# A nanobody against a ChsH2 zinc ribbon protein, mutation by mutation

The surface this nanobody covers is rich in aromatic side chains, spread across a run of strands, a helix and nearby loops. It belongs to the target, a ChsH2 rubredoxin-like zinc ribbon domain-containing protein from Acidiplasma. Every structure and binding outcome here is computed, and none was measured.

Target sequence: MNEMEIYSIYKDYFANSMLPYIKCKNCDYSFYYPRNRCPQCGSDKIEIKKSSGTGEIYSYTVFNNSIWAIVSFPEGFRLYMNIDSAGEPDIGKKIKIKFIDGRPYGSC

Starting nanobody, our initial running best: QVQLVETGGGLVQPGGSLRLSCTASGFTDFPEVTTWYRQAPGKQRELVAVIEAMFGTTNYTDSVRGRFTISRDNTKNMVYLQMNSLKPEDTAVYYCNVLMGESWGQGTQVTVSS

Here is the predicted structure of the unmutated complex.
Amino acid sequence: MNEMEIYSIYKDYFANSMLPYIKCKNCDYSFYYPRNRCPQCGSDKIEIKKSSGTGEIYSYTVFNNSIWAIVSFPEGFRLYMNIDSAGEPDIGKKIKIKFIDGRPYGSC
Amino acid sequence: QVQLVETGGGLVQPGGSLRLSCTASGFTDFPEVTTWYRQAPGKQRELVAVIEAMFGTTNYTDSVRGRFTISRDNTKNMVYLQMNSLKPEDTAVYYCNVLMGESWGQGTQVTVSS
């Protein structure tokens, strides 16, 4: 499976309001950004899985009225995402994924 | 931890253009959100531009909007900052980093003077 095929599968997940991630079958490492090899061990034995869609703010910043956060997921991966929140985000705050026009946002 | 290396700075006249490059050093991983910062002498480092890899979303600080363009070449694992219509106030050391990254490279000097 090449990286373009992984991107195509991710697009299907997004279209169905599902957050994908990748798990290495060799070393059990979890990661988000599409790669056809595990960044930790180099194995090409990877599996695309569905996230629970609930995570926790690890860190965040505000840039031009947009909240950008690193979110930690219980599946063991982190990703950057925008937070759609009426109030100020806080480190450690739980978020749920919501989709706006096929794009994932954190909601808290 | 990803370490990114900046190149492409130089001396240019007002109204001129430069293209800065950001490359990963010592890693094969791909940063999901890449930023350009700049720091002028005696000033705090400021976030200038951001690009998100999955959807290609960009944002800019107001002082550079319309003049600077951040872009990404996924096949080369490269991020660029195209700087057009340069002004003396754009003179700074420019740094790339992952968003919220705490490790900084040496940067690349951009000097705009007549």

Numbering is sequential along each chain and follows no antibody scheme. Mutations are always in the binder, and target residues are marked as such.

## Leu99Tyr

Leu99, in CDR3, rests against target Thr61, Trp68 and Tyr80, and its backbone hydrogen-bonds to Tyr80. Consider Leu99Tyr. Does it raise, lower, or preserve predicted binding?

Result: Lowers it sharply. No reliable complex emerges, perhaps because tyrosine's rigid ring cannot fit where leucine does.

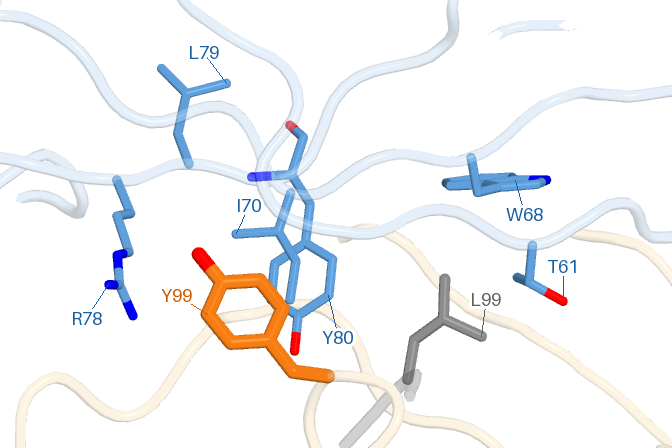
Leu99Tyr overlaid on the earlier complex near target Thr61, Trp68 and Tyr80, with the old side chain gray, the new one orange and target residues blue. Here and below, any dashes link polar atoms that lie close in one sampled model; only those that persist from model to model count as bonds in the text.

## Ala53Leu

Ala53, in CDR2, touches target Tyr33. Would Ala53Leu be a predicted gain or loss for binding?

Result: A large loss. Leucine finds no stable partner, the binder shifts, and its Glu32 trades target Tyr80 for a salt bridge with target Arg35. The added bulk may disturb how the loop sits.

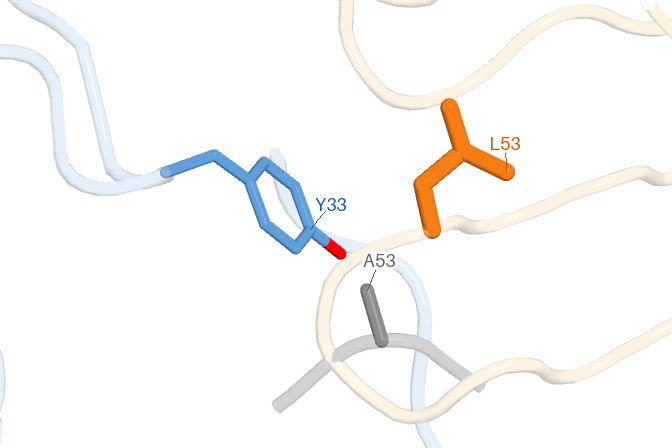
Ala53Leu beside target Tyr33.

## Thr28Tyr + Asp29Ala

In CDR1, Thr28 grazes target Arg35, while Asp29 brushes target Arg35 and Pro39. Does Thr28Tyr + Asp29Ala raise, lower, or preserve modelled binding?

Result: Roughly preserves it, and the starting design stays. Tyr28 makes no lasting contact and Ala29 only skims target Arg35, suggesting that these peripheral side chains contribute little here.

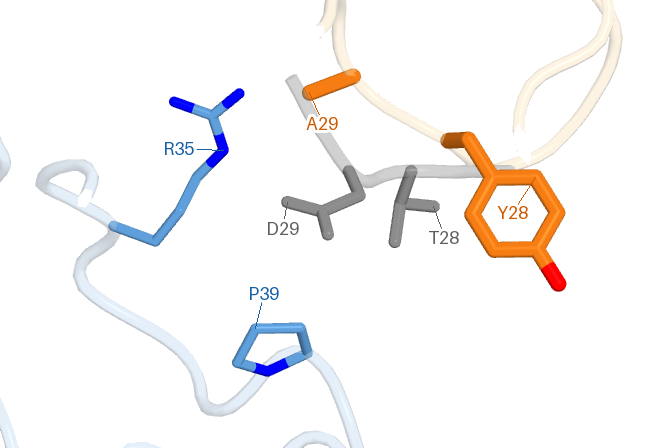
Thr28Tyr + Asp29Ala near target Arg35 and Pro39.

## Phe30Gln

Phe30, in CDR1, lies against target Tyr33. If we swap in Phe30Gln, is the binder predicted to hold on any differently?

Result: Yes, it holds on better, and this becomes the running best. Gln30 only grazes target Arg35, but binder Thr57 now leans on target Arg103 and binder Asn59 hydrogen-bonds to target Ser66. Losing the ring may let CDR2 settle more favorably.

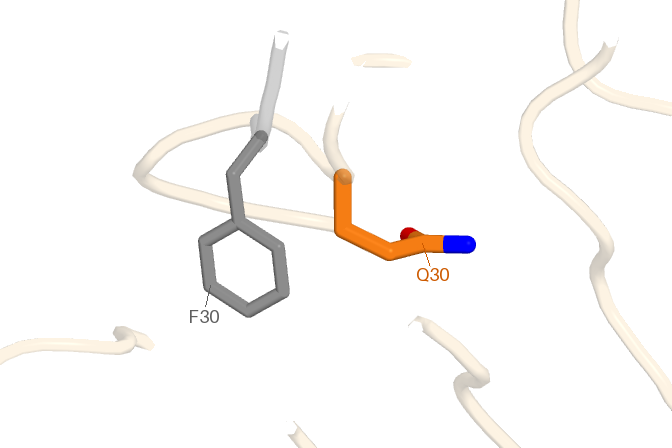
Phe30Gln, with the old binder overlaid on the new complex and no target residue close enough to draw.

## Glu32Gly + Val50Leu

Glu32, in CDR1, contacts target Tyr32, Tyr33 and Tyr80, hydrogen-bonding to the Tyr80 backbone. Val50, in CDR2, meets target Phe63 and Trp68. In the model, does Glu32Gly + Val50Leu tighten or loosen the complex?

Result: It tightens the complex, and both mutations join the running best. Gly32 scarcely reaches target Tyr80, while Leu50 keeps both aromatic partners. Removing a charge from among rings could help, as could leucine's longer reach, but their effects cannot be separated.

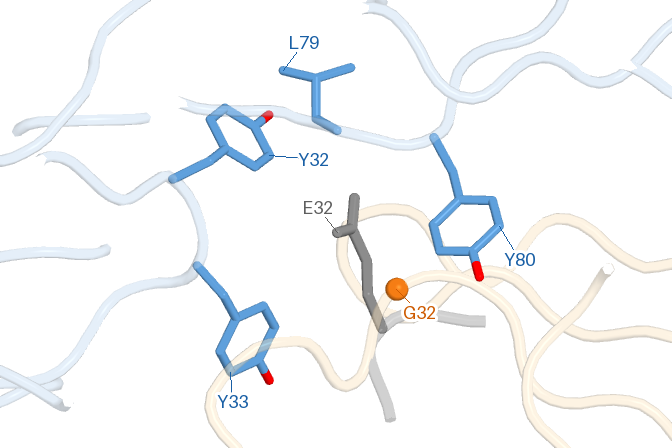
Glu32Gly among target Tyr32, Tyr33, Leu79 and Tyr80.

## Phe27Gln + Pro31Gly

In CDR1, Phe27 brushes target Pro39, and Pro31 skims target Tyr33 and Arg35. Consider Phe27Gln + Pro31Gly. Does predicted binding rise, fall, or hold?

Result: It falls steeply. Both positions remain marginal, yet binder Val33 and Leu99 lose target Trp68, and Leu99 also loses target Thr61. The original residues may support the loop's shape.

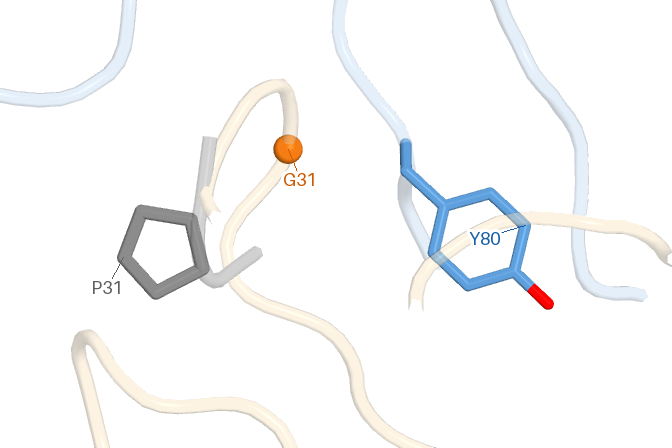
Pro31Gly near target Tyr80, with the old binder overlaid on the new complex.

## Phe55Tyr + Leu99Tyr

Phe55, in CDR2, nestles against target Phe14, Arg103 and Pro104, while Leu99 meets target Thr61, Trp68 and Tyr80. Would Phe55Tyr + Leu99Tyr be a computed gain or loss?

Result: A large loss, with no dependable binding arrangement. Leu99Tyr did this alone earlier, so we learn little about Phe55Tyr.

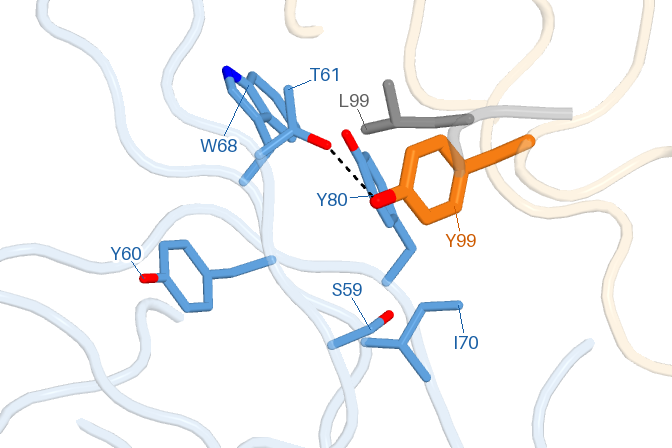
Leu99Tyr near target Thr61, Trp68, Ile70 and Tyr80.

## Asp29Thr + Leu50Asn

Asp29 lightly touches target Tyr29 and Pro39, and Leu50 sits against target Phe63 and Trp68. Decide whether Asp29Thr + Leu50Asn raises, lowers, or preserves predicted binding.

Result: Lowers it. Thr29 gains a backbone hydrogen bond with target Arg35, and Asn50 leaves its partners to hydrogen-bond with target Tyr80. Binder Val33 and Glu52 also lose target Trp68. The new polar bonds probably cannot repay the lost packing.

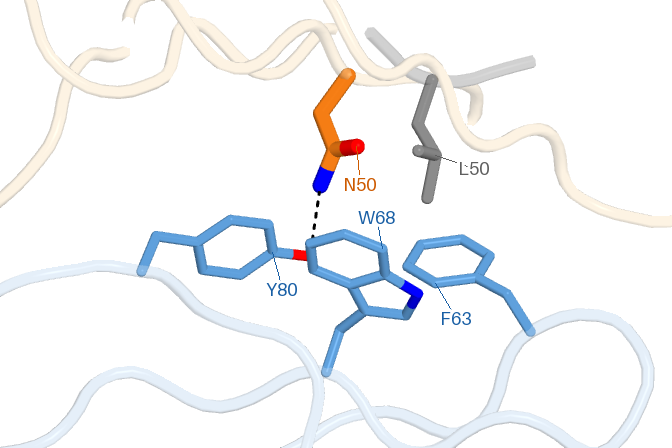
Leu50Asn near target Phe63, Trp68 and Tyr80.

## Phe27Val + Phe55Val + Leu99Met

Phe27 grazes target Pro39, Phe55 meets target Phe14, Arg103 and Pro104, and Leu99 contacts target Thr61, Trp68 and Tyr80. With Phe27Val + Phe55Val + Leu99Met, does the modelled grip change?

Result: Yes, it weakens greatly. Val27 has no stable contact, Val55 gives up target Pro104 while gaining a backbone hydrogen bond with Arg103, and Met99 merely brushes target Ile70. All remain hydrophobic, so shape seems to matter too.

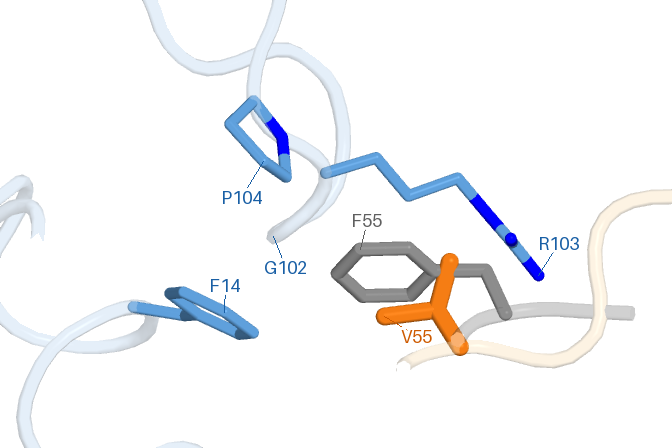
Phe55Val near target Phe14, Arg103 and Pro104.

## Leu50Trp + Phe55Tyr

Leu50 covers target Phe63 and Trp68, while Phe55 adjoins target Phe14, Arg103 and Pro104. Does Leu50Trp + Phe55Tyr tighten or loosen the computed complex?

Result: It loosens it drastically, leaving no trustworthy placement. Tryptophan's bulk, tyrosine's added hydroxyl, or both may be hard to accommodate.

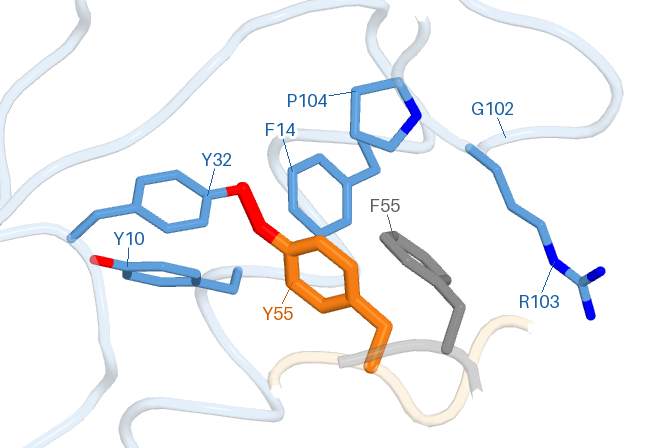
Phe55Tyr near target Tyr10, Phe14, Arg103 and Pro104.

## Pro31Glu + Leu99Met

Pro31 skims target Tyr33 and Arg35, and Leu99 lies against target Thr61, Trp68 and Tyr80. Consider Pro31Glu + Leu99Met. Does it raise, lower, or preserve predicted binding?

Result: Lowers it greatly. Glu31 contacts target Tyr33 and forms a salt bridge with Arg35, but Met99 has no lasting partner. A charge pair at the rim apparently cannot replace leucine's packing, though losing proline may also hurt.

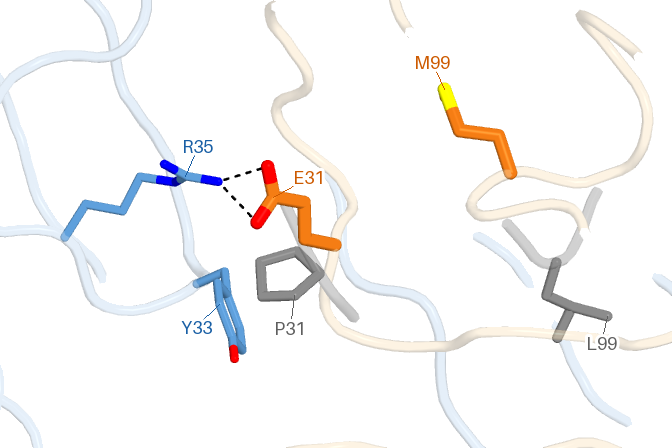
Pro31Glu + Leu99Met, with target Tyr33 and Arg35 drawn and the old binder overlaid on the new complex.

## Thr28Glu + Val33Tyr + Met100Ser

Thr28 has no regular partner, and Val33, in CDR1, touches target Trp68 and Tyr80. Met100, in CDR3, reaches target Ser59, Tyr60, Thr61, Ala69, Ile70 and Tyr80. Would Thr28Glu + Val33Tyr + Met100Ser be a predicted gain or loss?

Result: A large loss. Glu28 reaches target Pro39, but binder Tyr33 keeps only target Tyr80, and Ser100 loses methionine's contacts. Serine is probably too short and polar for that space, although it was not tried alone.

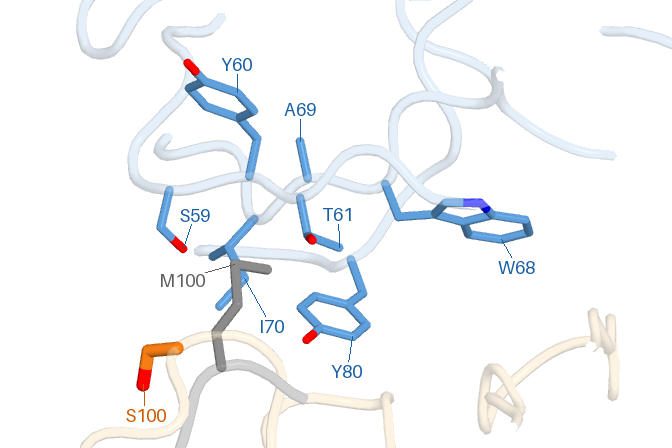
Met100Ser near target Ser59, Tyr60, Thr61, Ala69, Ile70 and Tyr80.

## Leu50Trp

Leu50 rests on target Phe63 and Trp68. Does Leu50Trp by itself raise, lower, or preserve modelled binding?

Result: Lowers it. Trp50 keeps the same partners, so the contacts do not explain the drop, though crowding might. The earlier pairing with Phe55Tyr fared worse still, suggesting that the hydroxyl carried its own cost.

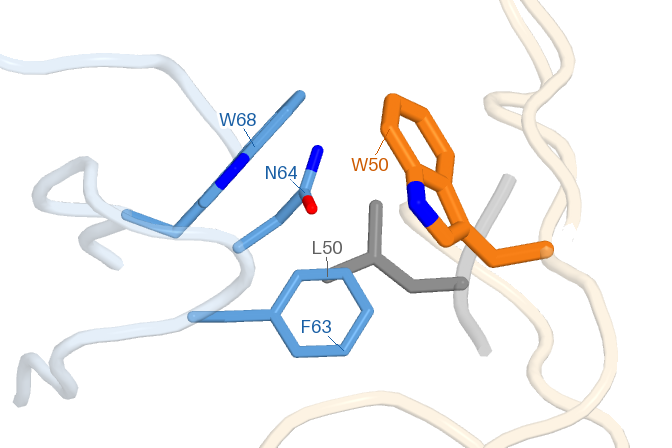
Leu50Trp near target Phe63, Asn64 and Trp68.

## Phe27Leu + Val33Leu + Glu52Gln

Phe27 brushes target Pro39, Val33 meets target Trp68 and Tyr80, and Glu52, in CDR2, also touches target Trp68. If we swap in Phe27Leu + Val33Leu + Glu52Gln, does the predicted hold differ?

Result: Yes, it is far weaker, and no convincing complex forms. These changes look conservative, so the fit around target Trp68 may be exacting, but no single mutation can be blamed.

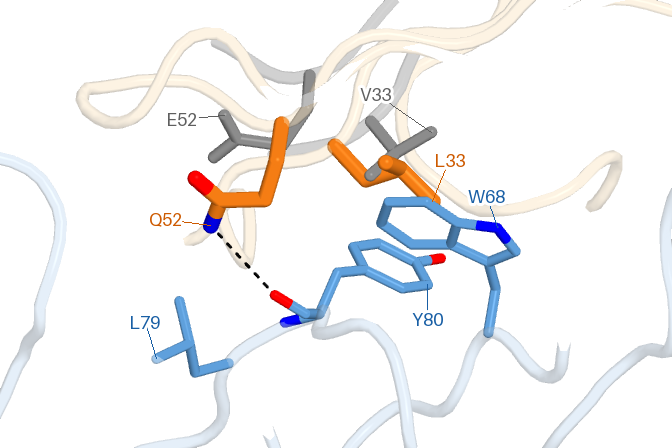
Val33Leu + Glu52Gln near target Trp68, Leu79 and Tyr80.

## Leu50Ile + Ala53Leu + Phe55Met

Leu50 contacts target Phe63 and Trp68, Ala53 currently lacks a stable partner, and Phe55 meets target Phe14, Arg103 and Pro104. In the model, does Leu50Ile + Ala53Leu + Phe55Met tighten or loosen the complex?

Result: It loosens it considerably. Ile50 keeps its partners and Leu53 reaches target Tyr33, but Met55 loses target Pro104 and binder Met54 loses target Tyr32. Ala53Leu, already costly alone, may again displace the loop.

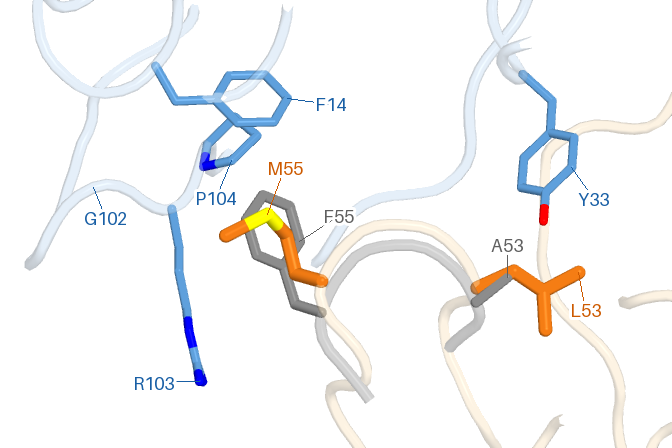
Ala53Leu + Phe55Met near target Phe14, Tyr33, Arg103 and Pro104.

## Thr34Met + Met54Leu + Glu102Asp

Thr34 in CDR1 and Glu102 in CDR3 make no consistent target contact. Met54, in CDR2, sits among target Tyr7, Tyr10, Phe14, Tyr32 and Pro34. Consider Thr34Met + Met54Leu + Glu102Asp. Does predicted binding rise, fall, or hold?

Result: It rises, and these mutations enter the running best. Leu54 keeps methionine's partners, Met34 and Asp102 stay off the interface, and binder Asp29 settles against target Tyr29. Less flexible leucine may suit the aromatic pocket, but the credit belongs to the set.

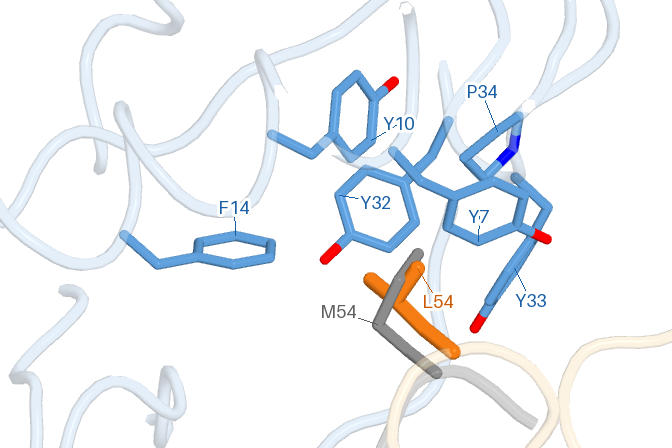
Met54Leu among target Tyr7, Tyr10, Phe14, Tyr32 and Pro34.

## Leu54Trp + Leu99Ile

Leu54 occupies that pocket, and Leu99 contacts target Thr61, Trp68 and Tyr80. Would Leu54Trp + Leu99Ile be a computed gain or loss?

Result: A large loss. Trp54 loses target Tyr32, Ile99 loses the backbone hydrogen bond to target Tyr80, and binder Ala53 leaves target Tyr33. Tryptophan may be too big to seat fully.

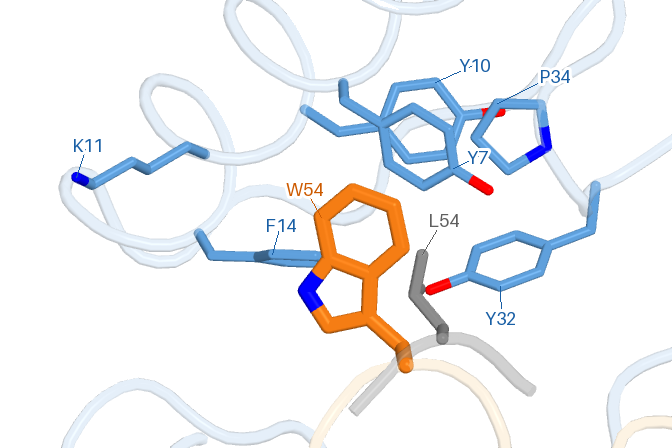
Leu54Trp near target Tyr7, Tyr10, Phe14, Tyr32 and Pro34.

## Leu99Ile

Leu99 combines its packing with a backbone hydrogen bond to target Tyr80. Does Leu99Ile alone raise, lower, or preserve predicted binding?

Result: Lowers it. Ile99 still meets target Thr61, Trp68 and Tyr80, but the hydrogen bond disappears and binder Met100 loses target Tyr80. Branching next to the backbone may shift CDR3. The drop is milder than with Leu54Trp included, implicating that tryptophan too.

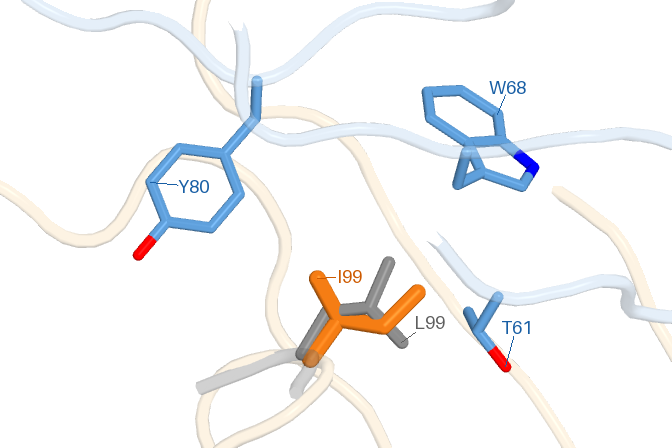
Leu99Ile near target Thr61, Trp68 and Tyr80.

## What this target wants

The overall best design carries Phe30Gln + Glu32Gly + Thr34Met + Val50Leu + Met54Leu + Glu102Asp. It is predicted to bind far better than the start, with a confidently modelled interface.

Final sequence: QVQLVETGGGLVQPGGSLRLSCTASGFTDQPGVMTWYRQAPGKQRELVALIEALFGTTNYTDSVRGRFTISRDNTKNMVYLQMNSLKPEDTAVYYCNVLMGDSWGQGTQVTVSS

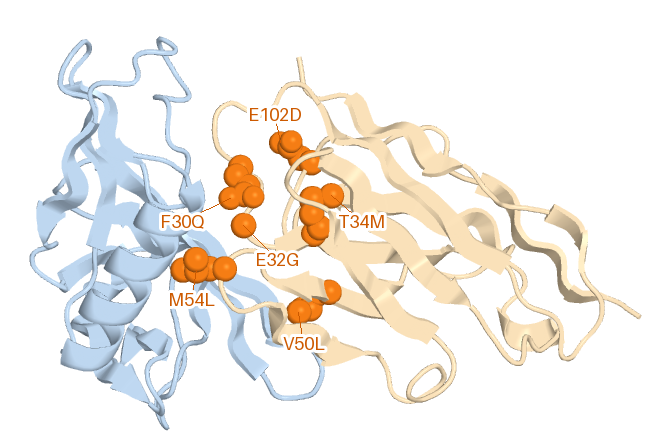
The whole final complex, with the target pale blue, the binder pale orange and side chains that differ from the start as orange spheres.

The predictions favor closely fitted hydrophobic side chains against the target's rings. In CDR3, that means Leu99 against target Thr61, Trp68 and Tyr80, with its backbone hydrogen bond intact, and long, nonpolar Met100 beside it. Val33 and Leu50 flank target Trp68, and Leu50 also reaches target Phe63. Leu54 fills the pocket lined by target Tyr7, Tyr10, Phe14, Tyr32 and Pro34, while Phe55 spans target Phe14, Arg103 and Pro104. The evidence is most direct for Leu99, since many other positions changed only in combination.

At the rim, the predictions favor glutamine over phenylalanine at binder position 30, accept glycine at 32, and lean toward keeping Phe27, Pro31 and a small Ala53. They argue against large rings at 50, 54 or 99, and against giving up central packing for a new hydrogen bond or salt bridge.